Variants of a nanobody against the sulfur carrier protein ThiS

A phenylalanine just ahead of a glycine-rich tail marked the binding site on the target, the sulfur carrier protein ThiS from Bacillota. Beside it, a face of strands mixed valines with glutamates. Nothing was measured in the laboratory; every structure and effect was computed.

Target sequence: MCMKVNGKERAVPAEGTVLALLKELGHDPQRVAVEKNGTIIPRAQFAEEKLTDADHLEVVCFVGGG

Starting nanobody (VHH): EVQLLESGGGEVQPGGSLRLSCAASGFTLSKYWMSWYRQAPGKQREWVSTITRRGGTDYAESVKGRFTISRDNAKNTLYLQMSSLRAEDTAVYYCAKHRGPDYDDDGGYEDAYWGQGTLVTVKP

Backbone model:
């Protein structure tokens, strides 16, 4: 059983946090927004927010410098 | 064809208010994450605010408490209500559509369509 990220199944990271997921995805935490199960997760909480196999996340990267 | 048309910019005194609009066509606005960005003269484009498909909102720290993102799904239009404006808010403001429901990336919705922008000038 896997969580869903942007509509695709993905295993919960070993560290089990939103921050760990962003590292696996190669995203800069300061340049993304994350919605977990319909709730925006504040960036300050990325390191502490836990993930489960039942979670549905959307991750959006901000385009900058363009 | 996806199109985004920003409007509502202008000159305003410090402490004043403006409401920016972004009329969307070629897609249903509420099916995507939508954002506002801005670019001041000589600076890089920076993120301002985002509204999620489910209506959740997020703000850059520099505008939190002063700006409100919203949308009107019947009009397919995104808004940015700006208040307590300061000189550092002077910029061209851009509406952006993110690639939410396409789900063809493992990592995130990095592609965005941009409008032409609307200029906001905060003057003494």
């Amino acid at each position: 059983m896997c969580m869903k990220v942007n509509g695709k199944e993905r295993a919960v990271p070993a560290e089990g946090t939103v921050l760990a997921l962003l590292k696996e995805l190669g995203h800069d935490p300061q340049r993304v927004a994350v919605e977990k199960n319909g709730t925006i997760i504040p960036r300050a909480q990325f390191a502490e927010e836990k993930l489960t196999d039942a979670d549905h996340l959307e991750v959006v990267c901000f385009v900058g410098g363009g | 064809e996806v199109q985004l048309l920003e409007s509502g910019g202008g000159e305003v005194q410090p402490g004043g208010s403006l409401r920016l609009s972004c009329a969307a066509s070629g897609f249903t606005l509420s099916k995507y994450w939508m954002s506002w960005y801005r670019q001041a003269p000589g600076k890089q484009r920076e993120w301002v605010s985002t509204i999620t498909r489910r209506g959740g909102t997020d703000y850059a720290e520099s505008v939190k408490g002063r700006f409100t993102i919203s949308r009107d799904n019947a009009k397919n239009t995104l808004y940015l209500q700006m208040s307590s404006l300061r000189a550092e808010d002077t910029a061209v403001y851009y509406c952006a559509k993110h690639r939410g429901p396409d789900y063809d990336d493992d990592g995130g919705y990095e592609d965005a369509y941009w409008g032409q922008g609307t200029l906001v000038t905060v003057k003494p």

Residues were numbered sequentially along each chain, not by an antibody scheme. At the start, binder framework residues Y37 and W47 lay against the phenylalanine, target F62, while the CDR loops covered the neighbouring strands. Each variant was made from the best design so far, the incumbent, and its changes were carried forward only if it ranked higher.

W33E replaced a CDR1 tryptophan that rested on target A33, E35, E58 and V60 and hydrogen-bonded to E58. As modelled, this change in the binder weakened binding to the target. No reliable pose emerged. Glutamate probably left the strand face uncovered while bringing a negative charge near two acidic side chains.

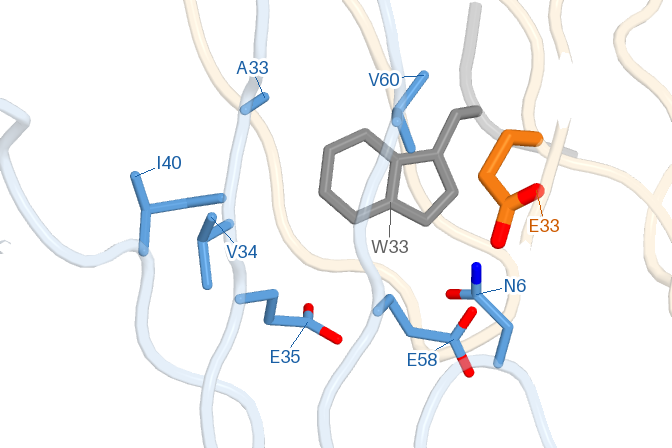
W33E near target A33, E35, E58 and V60, with the old side chain in gray, the new one in orange and target residues in blue. Dashes in these pictures mark polar contacts in a single prediction; the text goes by what most predictions agree on, which may be fewer bonds.

Y103W enlarged a CDR3 aromatic that lay against target N6 and G7. Carrying it, the binder was predicted to attach about as firmly as before. The tryptophan met target N6 and V60, and binder Y109 gained contact with target V63, apparently an even exchange.

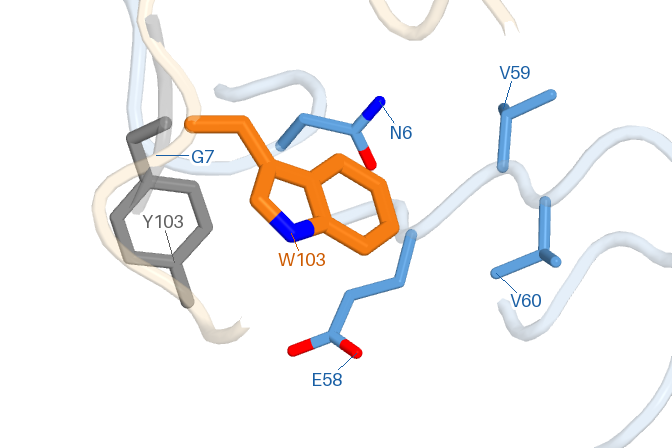
Y103W near target N6, G7 and V60.

W33L put leucine in place of the tryptophan spanning target A33, E35, E58 and V60. The change weakened predicted binding, and the binder could not be placed with confidence. Since leucine adds no charge, the loss of the broad ring or its hydrogen bond seemed costly in itself.

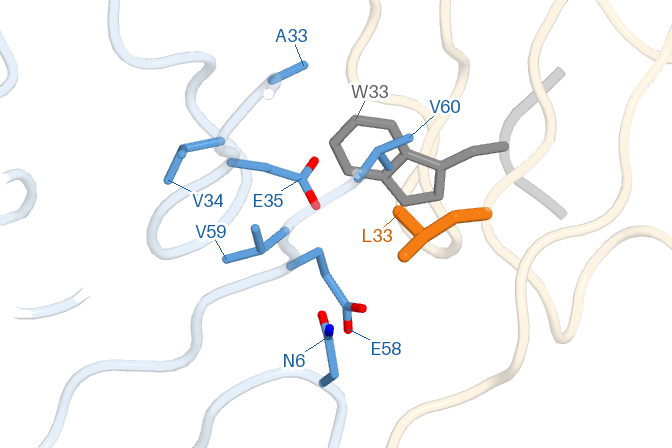
W33L near target A33, E35, E58 and V60.

T52E+T57M altered CDR2, where T52 hydrogen-bonded to target E35 and lay against E35 and I40, and binder T57 only grazed I40. With the pair adopted, the target was expected to be held more weakly. The pose was uncertain. Repulsion between the new glutamate and target E35 was plausible, although the two changes were not separated.

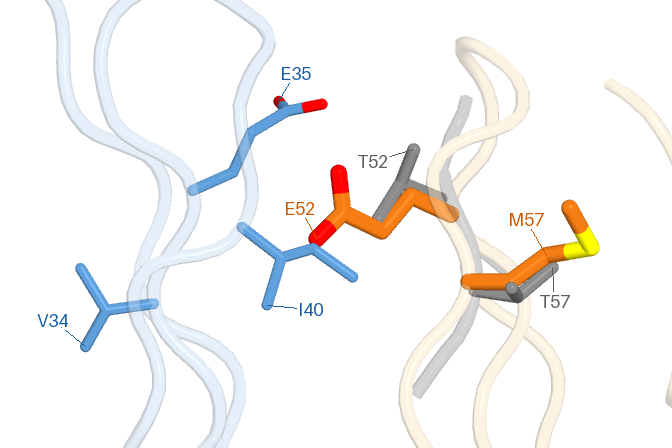
T52E+T57M near target V34, E35 and I40.

G108Q added a side chain to a CDR3 glycine that brushed target H27. The resulting binder was predicted to bind much like the incumbent. The glutamine found no lasting partner, which probably explained the lack of effect, although binder Y109 picked up contact with target C61.

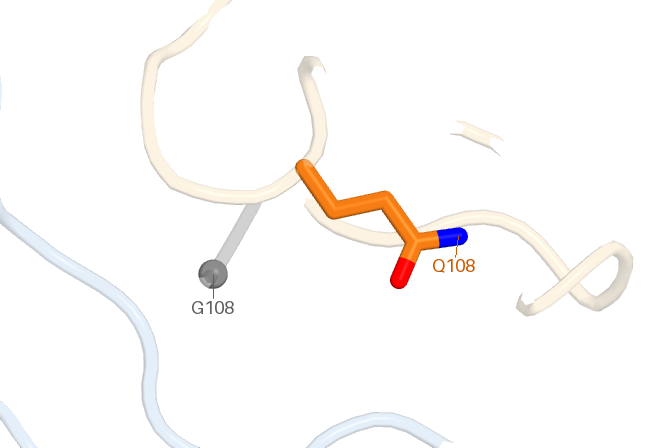
G108Q, with the old binder laid onto the new pose and no target residue close enough to be drawn.

W33M+D105Y changed the tryptophan over target A33, E35, E58 and V60, along with a CDR3 aspartate that had no steady partner. In the prediction, these changes weakened binding to the target, and no dependable pose formed. The result agreed with the earlier losses of binder W33, but D105Y could also have contributed.

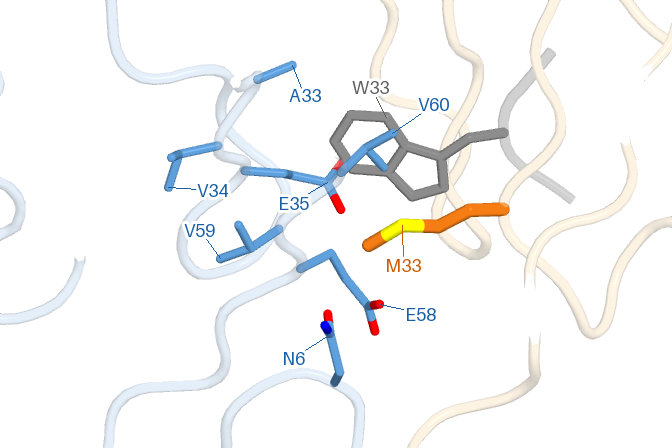
W33M near target A33, E35, E58 and V60.

R54K+G107W replaced a CDR2 arginine lying against target G38 and a CDR3 glycine whose backbone hydrogen-bonded to target H27. Carrying both, the binder was predicted to attach more firmly, and it became the incumbent. K54 only skimmed target E35 and G38, while W107 formed a backbone-to-backbone hydrogen bond with target C61. CDR3 may have settled better along that strand, but neither change could be credited alone.

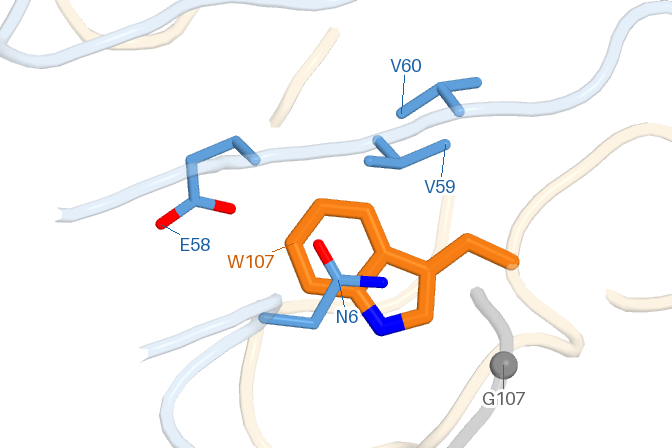
G107W near target N6, E58, V59 and V60, with the old binder laid onto the new pose.

T52F+W107L exchanged the threonine bonded to target E35 and the tryptophan whose backbone paired with target C61. Together they weakened computed binding and left the complex poorly defined. Phenylalanine brought bulk and no hydroxyl for E35, a possible cause, though the leucine's share was unknown.

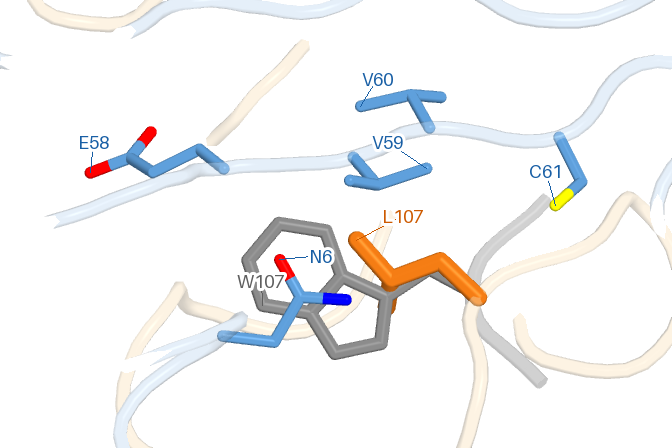
W107L near target N6, V59, V60 and C61.

K54P placed proline in CDR2, where the lysine lightly touched target E35 and G38. With it adopted, the modelled hold on the target was weaker, and no trustworthy pose remained. So little contact was at stake that proline's restriction of the loop backbone seemed the likelier cause.

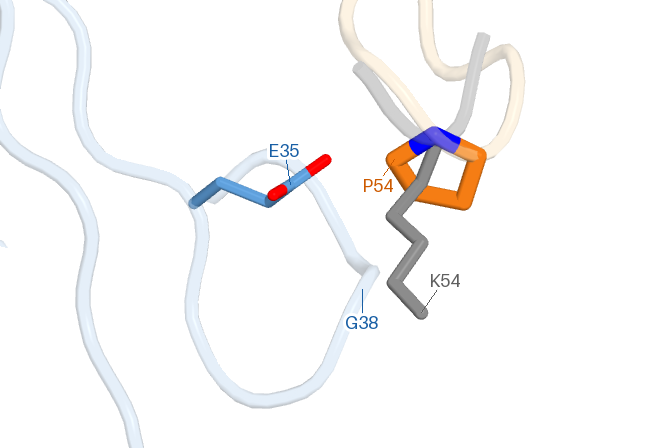
K54P near target E35 and G38.

R53Y removed the CDR2 arginine that formed a salt bridge with target E58. This binder was predicted to bind far worse than the incumbent. Its placement was unresolved, but the size of the loss suggested that a positive charge mattered beside this acidic patch.

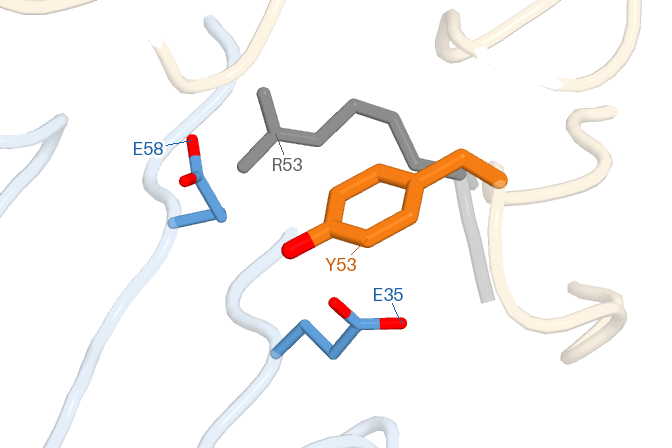
R53Y near target E35 and E58.

G108A added a methyl group to a glycine that now grazed target V60 and C61. As computed, the change left binding to the target about as it was. The alanine lay against target H27, V59 and C61, and binder W107 gained contact with target V5 and K8. These extra contacts brought no clear advantage, and glycine was retained.

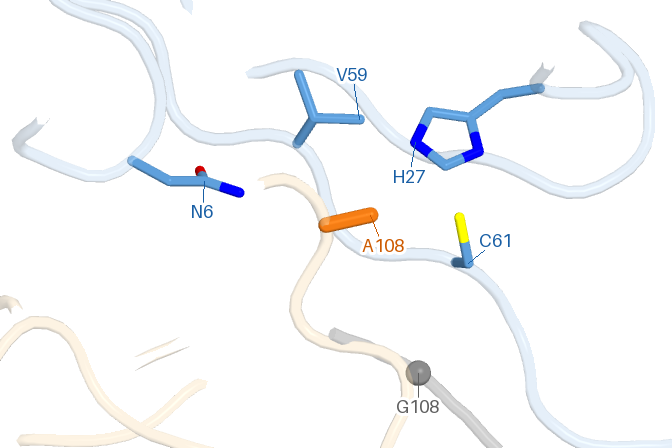
G108A near target H27, V59 and C61, with the old binder laid onto the new pose.

D105W put a large aromatic in place of an aspartate in marginal contact with target N6. Carrying it, the binder was expected to attach less firmly. The tryptophan likewise only brushed N6, so the contacts did not explain the loss.

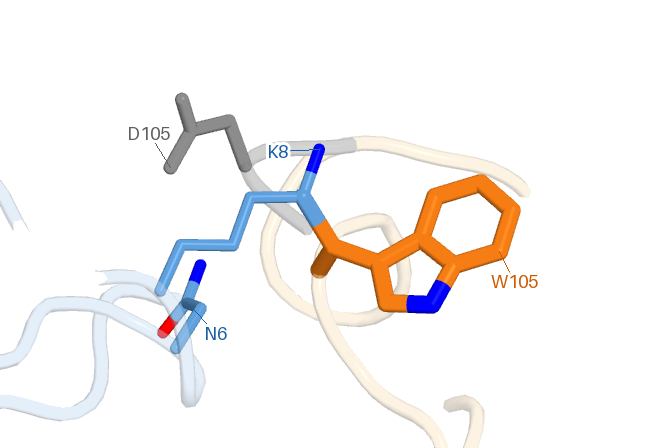
D105W near target N6 and K8, with the old binder laid onto the new pose.

W33L+G56W replaced the tryptophan covering target A33, E35, E58 and V60 and a CDR2 glycine at the edge of target E35 and I40. The pair greatly weakened predicted binding, with no credible pose. W33L had already been unfavourable alone, and bulk at binder position 56 may have added crowding.

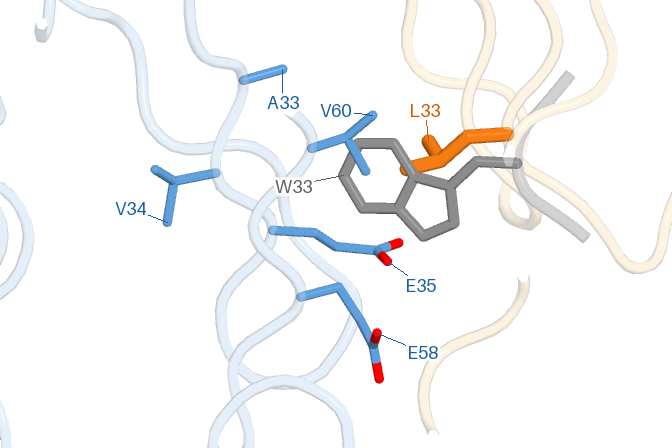
W33L near target A33, V34, E35, E58 and V60.

T52M+Y103H changed the threonine that bonded to target E35 and touched I40, plus a tyrosine that by then had no stable contact. With both adopted, the target was predicted to be held far more weakly. The binder's position was uncertain. Suspicion fell on methionine, which is longer than threonine and lacks its hydroxyl, but it was not tested alone.

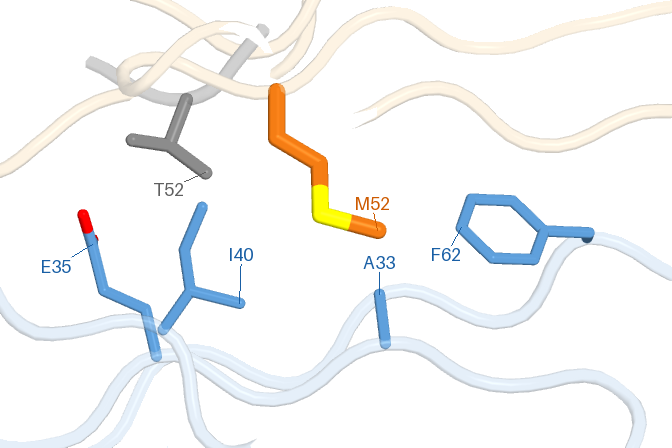
T52M near target A33, E35, I40 and F62.

T52S removed a methyl group from the same threonine, which lay against target E35 and I40 and hydrogen-bonded to E35. Carrying it, the binder was predicted to bind far better than the incumbent, and took its place. Serine kept the hydrogen bond and shed the packing contacts. The position probably needed a hydroxyl in very little space, consistent with the losses in paired variants bearing glutamate, phenylalanine or methionine there.

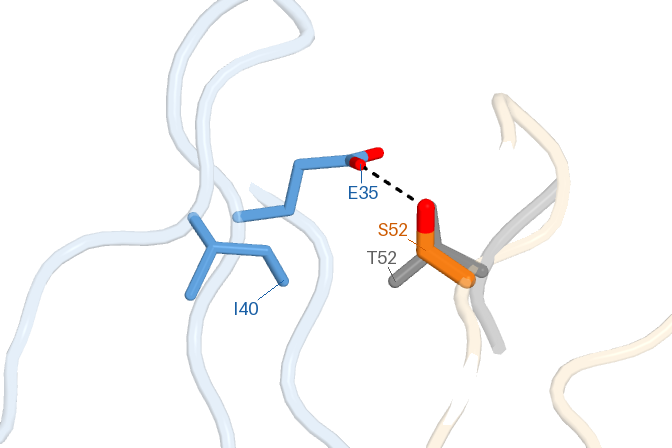
T52S near target E35 and I40.

R53Y, made this time beside binder S52, again replaced the arginine paired with target E58. In the model, this change greatly weakened binding to the target. The tyrosine lay against E58 and hydrogen-bonded to it, suggesting that a neutral contact could not stand in for the salt bridge.

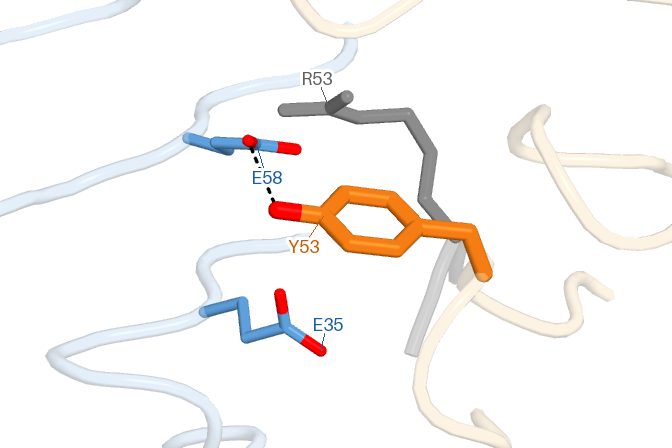
R53Y beside target E35 and E58.

S52H exchanged the serine bonded to target E35 for histidine. With this change, the binder was expected to attach far less firmly, and no reliable arrangement was found. Histidine can also donate a hydrogen bond, so its size or geometry was the probable obstacle.

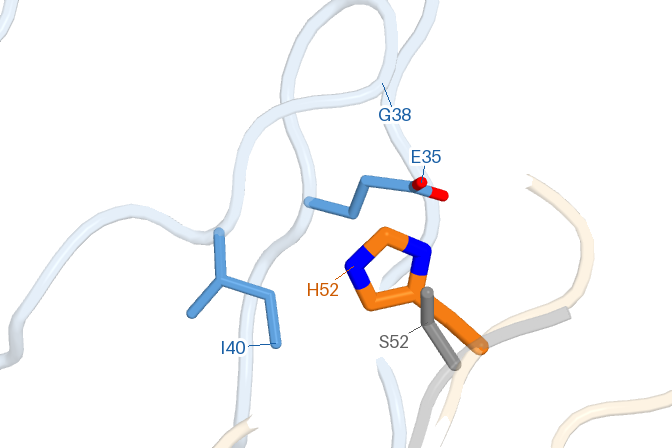
S52H near target E35, G38 and I40.

D111P replaced a CDR3 aspartate that scarcely reached target V63. The change strengthened predicted binding and was carried forward. Proline rested on V63, binder Q44 lay against target G65 and hydrogen-bonded to its backbone, and binder R45 paired backbone to backbone with the same glycine. A rigid, nonpolar ring probably suited the valine better than a carboxylate and may have helped seat the target's tail against the framework.

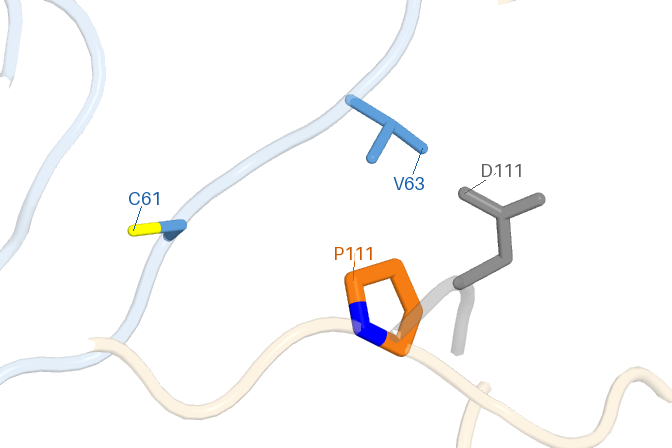
D111P near target C61 and V63.

Y109L changed a CDR3 tyrosine that now covered target N6, E58 and V60 and made backbone hydrogen bonds with target V59 and C61. With leucine adopted, the target was predicted to be held more weakly. The backbone bonds and the contacts with N6 and V60 survived, but the contact with E58 did not. Elsewhere, binder D105 lost its hydrogen bonds to target N6 and K8, binder D58 left target I40, and binder P101 met target N6. The tyrosine's reach may have supported the surrounding interface as well as its own contacts.

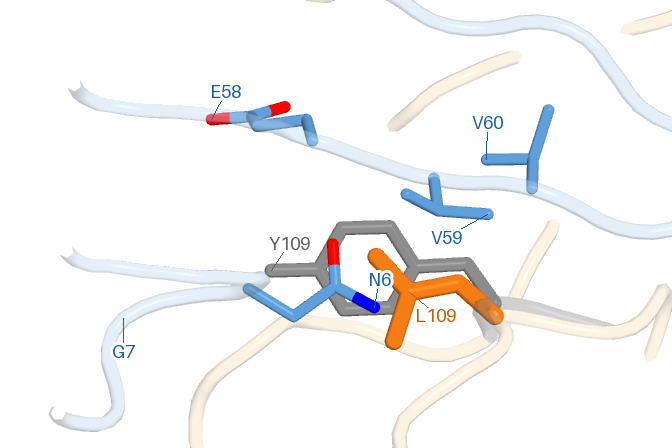
Y109L near target N6, E58, V59 and V60.

The best design overall carried T52S+R54K+G107W+D111P. It was predicted to bind far better than the start, and its interface was modelled with confidence.

Final sequence: EVQLLESGGGEVQPGGSLRLSCAASGFTLSKYWMSWYRQAPGKQREWVSTISRKGGTDYAESVKGRFTISRDNAKNTLYLQMSSLRAEDTAVYYCAKHRGPDYDDDWGYEPAYWGQGTLVTVKP

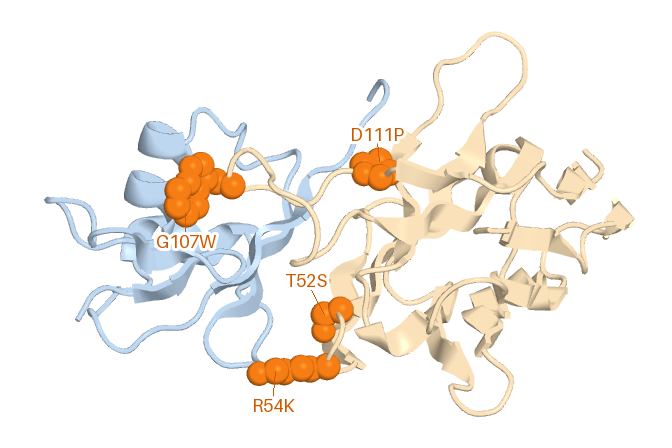
The whole final complex, with the target in pale blue, the binder in pale orange and the side chains that differ from the start as orange spheres.

On the acidic strand face, the predictions favoured three binder residues: tryptophan at 33 to cover target E35, I40, E58 and V60, a small hydroxyl at 52 to bond with target E35, and arginine at 53 to pair with target E58. In CDR3 they favoured tyrosine over leucine at 109, where the backbone paired with target V59 and C61, and proline at 111 against target V63. Binder W107 finally lay on target V5, K8, R10 and L25, although its benefit was seen only together with R54K.

Other contacts in the final model came from positions that were never varied. Binder Y37, W47, T50 and W114 surrounded target F62 and V63, and binder Q44 and R45 held target G65. Binder D58 formed a salt bridge with target R43, and binder D104 formed one with target K8, as did the retained D105.

The predictions disfavoured acidic or aliphatic replacements for binder W33, larger side chains at 52, tyrosine in place of the charge at 53, proline at 54 and tryptophan at 105. Added bulk at 103 or 108 brought no clear gain. Overall, they favoured close fit and matched chemistry over simply adding contact.